Minibinder designs against a VapC family toxin

The target was a type II toxin-antitoxin system VapC family toxin from the Rhizobium/Agrobacterium group.

Target sequence: MRPAGPIYLNTNVLISLGEAGSLIGRQLLQMIALQKPDDAPVFLTSRLAFAELMVKPLREKDSVMASLYSAWAMSSPWLCVCEVDDRVLDLAALLRAGASRVKLPDAIHLACAIVHKCPLFMTFDLALQAVPVLDHPFLGPVDMAPLSIIRPDDTSLTALLESLSS

Starting binder sequence: SAEEKEKKLKKFLENFDPKDAKALQKVIEGYTPEEMLEFFKNNPELAQKALDKLSKMSPEELSLLDMLAPAVLAAIR

Predicted starting complex, target first:
């Protein structure tokens, strides 16, 4: 069954598209290649992800990778890049308050995925196992669309590719 | 190795029409990544065909063409 919206890519997963020879990167390319003209982008990420991945090219003065990442940061038919706005930041604060082990950058990534109604959040981070049920201390329960966290491994990505091919 | 890289390039170019194959070979062998990006931005149908071909190659084969996939992805519009 096709996902009901775009798949959110955490920064480390997005890096896999730039790494030649990775099995994960190849499977992500396959998902992009399956898109038809006029499909909504299969992937979504945030400006935070690009802040994180640009650090290495800037530190190493790698003008090639800096140029490529800058071009990727412009939304395209395969990748929607969302802003980190007040809705995202307010939700990120709530996520971190409710789950003290979630660091603020991870909370911002999760908040972006929730605000944009992504059904799947793809990350290599084993500490991110589930999205907590949120109860705003002053406003009560928060209505959130379901979000599943998946780790990109051969089994999970093969199953996802099969669902996208239907 | 140069021999393995040439073999994988020939495999990548397989089944492109001769005009496209010649252009892609020139890009892969001689262009900087910035020049690759500009080329694919100006040739969107070829960028899509390149993406489709890259998606069918093994991880080992892709490692020998390492900047091609990132540049093609950067150019898709």

Every structure and binding outcome described here was predicted by computation, not measured.

The first design made the replacement L51Q in the binder's fourth helix, where Leu51 had rested against target Ala33. Predicted binding was greatly reduced, and the starting sequence remained the parent. The variant could not be placed reliably on the target. Glutamine is close to leucine in size but ends in a polar amide, which probably suited this greasy patch poorly.

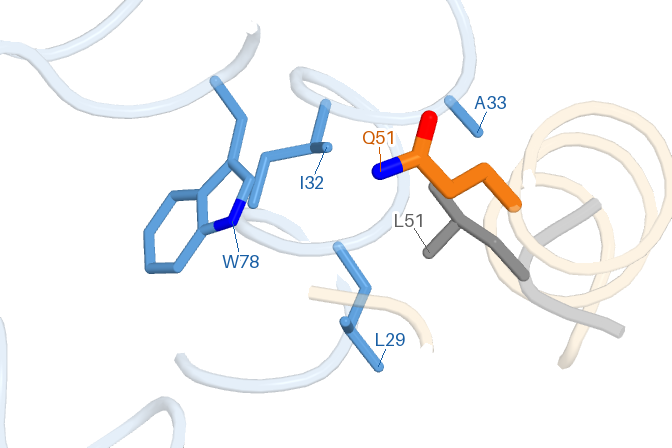
L51Q is overlaid on the parent's pose near target Leu29, Ile32, Ala33 and Trp78, with the old side chain in gray, the new one in orange and target residues in blue. Here and below, any dashes link polar atoms that lie close in one sampled model; the discussion ignores those that don't recur across predictions.

The next design, L51F/S55H, changed the same leucine along with Ser55, which lay a turn further on against target Gln30. It reduced predicted binding and was set aside. Phe51 reached target Leu29, Ile32 and Ala33, and His55 met Ala33 instead of Gln30, while binder Leu73 and Pro59 lost touch with target Leu17 and Gly21, respectively. The two rings may have shifted the binder, though their effects could not be separated.

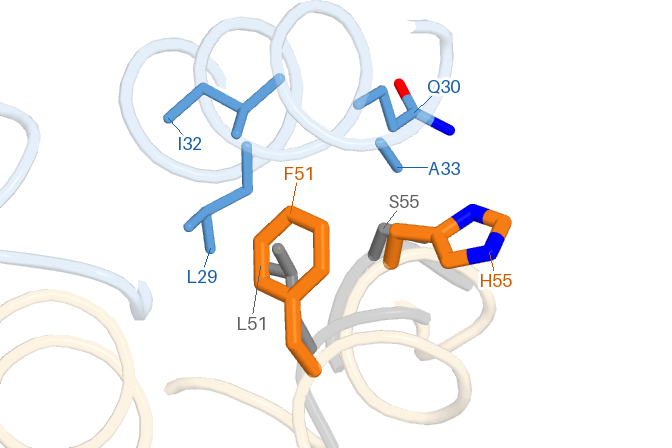
L51F/S55H is shown with target Leu29, Gln30, Ile32 and Ala33.

A69K/A74G altered the binder's fifth helix. Ala69 had touched target Leu29, and Ala74 had only grazed target Leu68, Ala71 and Trp72. Predicted binding improved, and this design became the parent. Lys69 kept the Leu29 contact, lay against target Gly18 and hydrogen-bonded to the backbone of target Leu17 and Glu19. Lysine's long stem can cover a hydrophobic residue while its amine reaches exposed carbonyls at a helix end. Gly74 no longer brushed Leu68, and binder Leu37 came to rest on target Leu68 and Ala71. Either replacement, or both, could have supplied the gain.

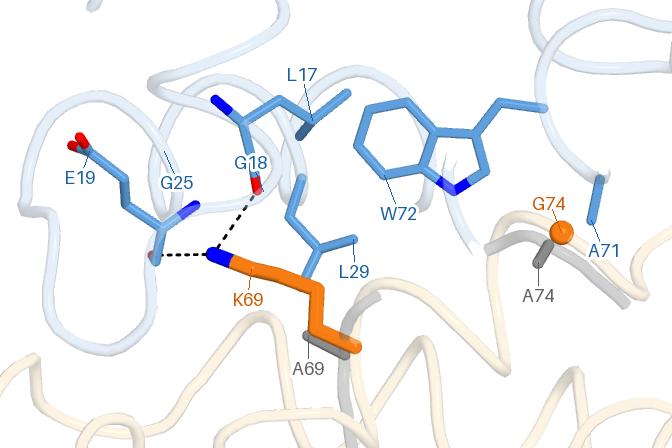
A69K/A74G is shown with target Leu17, Gly18, Glu19, Leu29, Ala71 and Trp72.

P70L replaced a proline in the same helix that had contacted target Leu68 and Trp72 and made a backbone hydrogen bond to the tryptophan. The result was improved predicted binding, so Leu70 was carried forward. It preserved those interactions and added target Gly18 and Met65. The longer side chain probably filled a hydrophobic hollow more completely, and removing a proline may also have eased the helix.

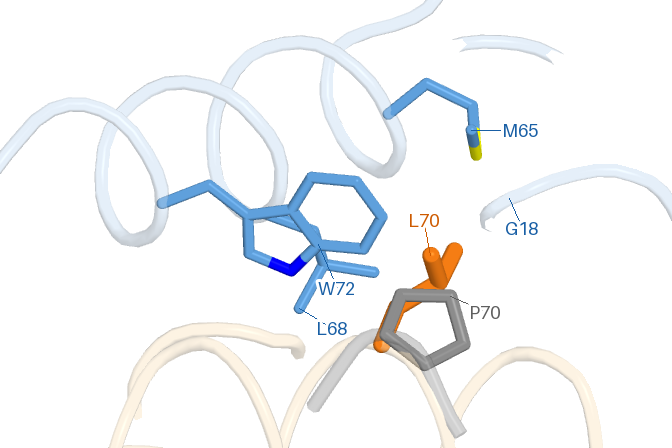
P70L is shown with target Gly18, Met65, Leu68 and Trp72.

In K69V/G74A, the binder gave up the lysine that bonded to the target backbone and the glycine that skimmed target Ala71 and Trp72. Predicted binding was sharply reduced, and the parent stood. Val69 touched target Ala20 and Leu29, but its side chain could make no hydrogen bonds. Ala74 again brushed target Leu68, and binder Leu37 lost target Ala71. The missing bonds and the restored methyl group were both plausible causes.

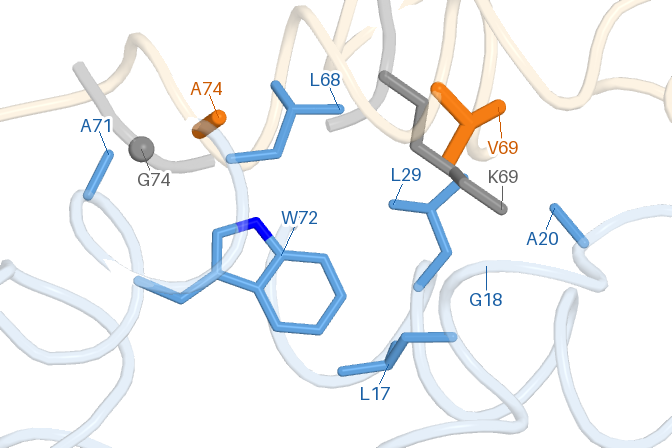
K69V/G74A is shown with target Leu17, Gly18, Ala20, Leu29, Leu68, Ala71 and Trp72.

A71M lengthened the binder's own Ala71, which had made only glancing contact with target Leu68. Predicted binding was reduced, and the replacement was dropped. Met71 did settle against Leu68, as did binder Met67, but binder Leu37 lost its hold there. The methionine seemed to displace a useful contact in making its own.

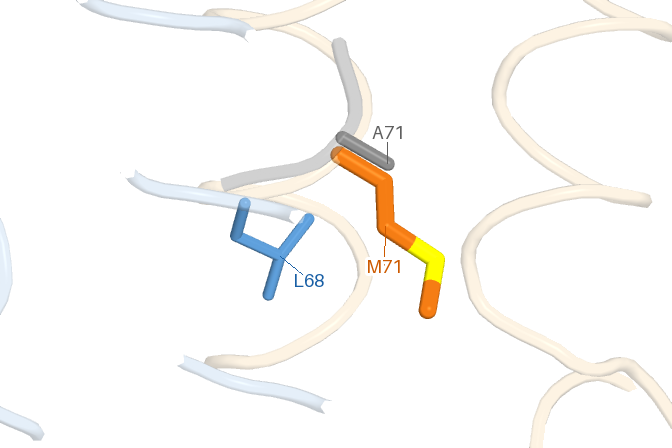
A71M is shown beside target Leu68.

D52H/A71L changed that alanine again, together with binder Asp52, which had scarcely reached target Ala33. This pair reduced predicted binding, leaving the parent in place. His52 lay against Ala33 and hydrogen-bonded to its backbone, and Leu71 contacted target Leu68. However, binder Pro33 and Leu37 both came off Leu68, and binder Glu34 lost its hydrogen bond to target Ser67. The histidine's share was unknown, but the resemblance to A71M suggested that bulk at position 71 pushed the binder's third helix away.

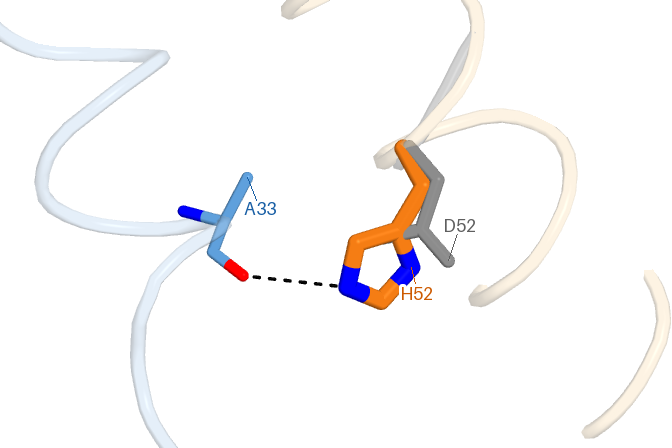
The D52H replacement is shown beside target Ala33.

G74A/I76M combined a change at the binder glycine near target Ala71 and Trp72 with one at Ile76, a loop residue resting on target Pro77. A large reduction in predicted binding followed, and neither was kept. Met76 spread across target Ile32, Pro77 and Trp78, yet binder Leu37 left target Leu68 and Ala71, and the bond from binder Glu34 to target Ser67 disappeared. Both designs restoring Ala74 had now fared badly and loosened Leu37. That hinted that even a methyl group was unwelcome there, although G74A was never tested alone.

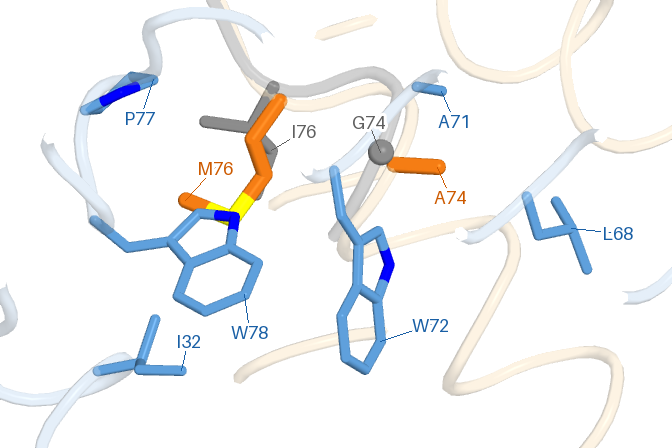
G74A/I76M is shown with target Ile32, Leu68, Ala71, Trp72, Pro77 and Trp78.

D52E/L73K paired the binder aspartate near target Ala33 with Leu73, which sat among target Leu17, Leu29, Ile32, Trp72 and Trp78 and made a backbone hydrogen bond to Trp78. Predicted binding was greatly reduced, and the parent was retained. No dependable complex emerged. Burying a charge in that hydrophobic pocket seemed a likelier cause than lengthening a peripheral acid.

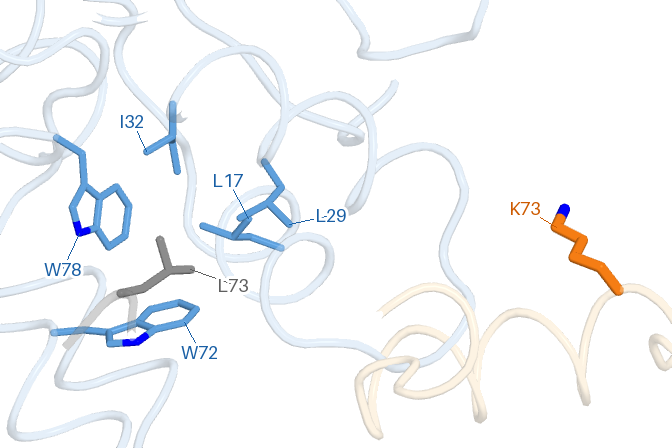
L73K is overlaid on the parent's pose among target Leu17, Leu29, Ile32, Trp72 and Trp78.

L51A/P59E replaced binder Leu51, which in this parent covered target Leu29, Ile32 and Ala33, and binder Pro59, which leaned on target Arg26. The design was discarded, its predicted binding much reduced. Its position on the target was uncertain, so no salt bridge from Glu59 to Arg26 could be inferred. Alanine would have given up much of the leucine's hydrophobic surface, though losing the proline may also have mattered.

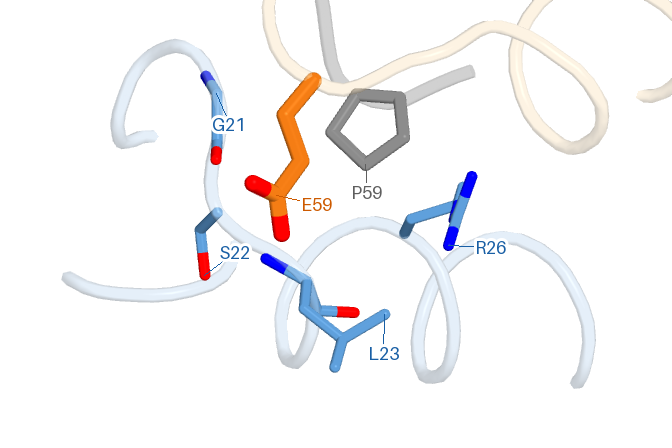
The P59E replacement is shown with target Gly21, Ser22, Leu23 and Arg26.

L73F was a single replacement of the binder leucine in the pocket lined by target Leu17, Leu29, Ile32, Trp72 and Trp78. It greatly reduced predicted binding and was not adopted. Again the binder found no convincing placement. Hydrophobicity alone appeared insufficient here, perhaps because a rigid, flat ring could not fit a space that suited a branched leucine.

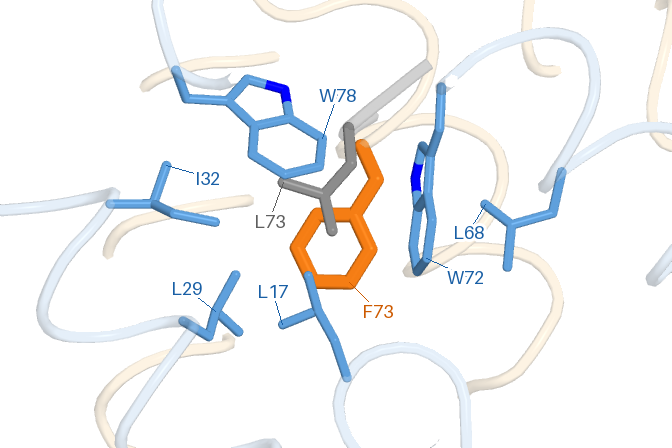
L73F is shown with target Leu17, Leu29, Ile32, Leu68, Trp72 and Trp78.

E34H exchanged the glutamate in the binder's third helix that hydrogen-bonded to target Ser67. Predicted binding was essentially unchanged, and the parent kept Glu34. His34 made no lasting contact with the target, so the bond was probably worth little, as is common where water competes for polar groups. Its loss was therefore unlikely to explain the earlier reductions.

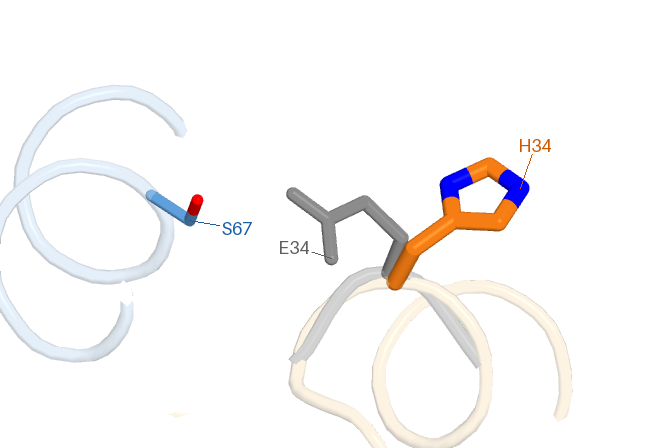
E34H is shown beside target Ser67.

L54Q/L73K changed binder Leu54, which just brushed target Leu29, and returned to the leucine in the tryptophan-lined pocket. Predicted binding was severely reduced, so the parent stayed. There was no trustworthy pose to inspect. Gln54 might have disturbed the binder's own packing, but all three designs lacking Leu73 had now lost a defined binding mode, pointing to that pocket as an anchor.

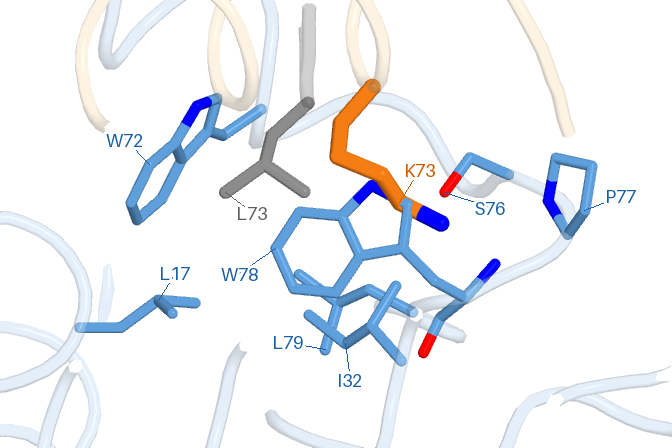
L73K is overlaid on the parent's pose near target Leu17, Ile32, Trp72, Pro77 and Trp78.

D66N replaced an aspartate in the binder's fifth helix that lay against target Ala20. Predicted binding improved, making this the new parent. Asn66 kept that contact and hydrogen-bonded to the backbone of target Gly18, while binder Ser55 regained a backbone hydrogen bond to target Gln30. Asparagine has nearly the shape of aspartate but can donate a hydrogen bond to a carbonyl, which likely explained the benefit.

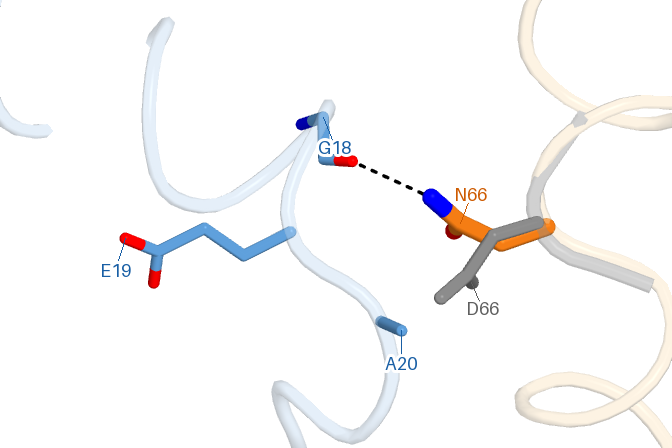
D66N is shown with target Gly18, Glu19 and Ala20.

S63E altered a nearby binder serine that had lightly skirted target Ala20 and Gly21. It left predicted binding about the same and was not carried forward. Glu63 rested against both residues without forming a hydrogen bond, and the extra contact at this edge apparently counted for little.

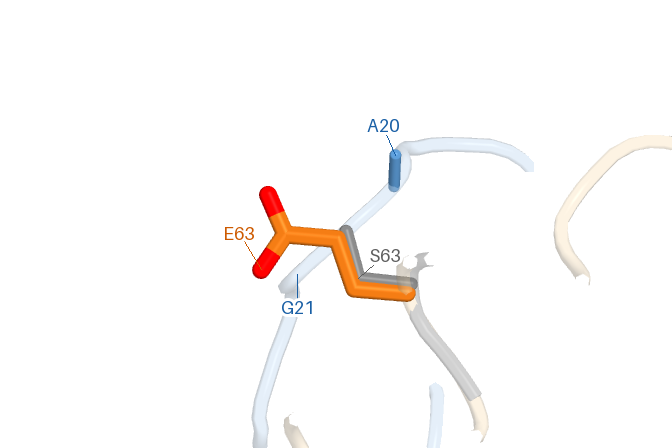
S63E is shown with target Ala20 and Gly21.

The best design overall carried D66N/A69K/P70L/A74G. Its predicted binding was greatly improved over the starting binder's, and its interface was modelled with confidence.

Final binder sequence: SAEEKEKKLKKFLENFDPKDAKALQKVIEGYTPEEMLEFFKNNPELAQKALDKLSKMSPEELSLLNMLKLAVLGAIR

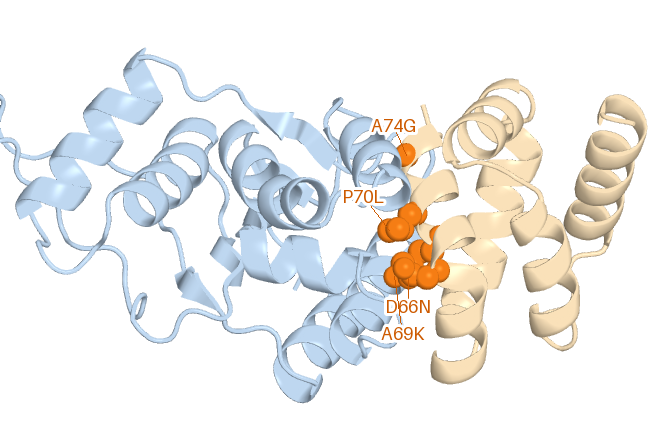
The final complex is shown with the target in pale blue, the binder in pale orange and the side chains that differ from the start as orange spheres.

Taken together, the predictions favored well-fitted leucines on the target's hydrophobic surface: binder Leu73 in the pocket of target Leu17, Leu29, Ile32, Trp72 and Trp78, Leu51 across target Leu29, Ile32 and Ala33, and Leu70 against target Met65, Leu68 and Trp72. Beside these, they favored hydrogen-bond donors facing the target backbone from Leu17 to Glu19, namely Asn66 and, on evidence from paired replacements only, Lys69. Binder Met57, Pro59 and Leu62 held target Arg26 in the final model, while binder positions 34 and 63 tolerated the replacements tried.

The predictions argued against a charge or an aromatic ring at binder position 73, a polar residue at 51, and added bulk at 71 and probably 74, where small residues seemed to leave room for binder Leu37 to reach the target. New contacts offered no predicted advantage when they cost the binder its hold elsewhere.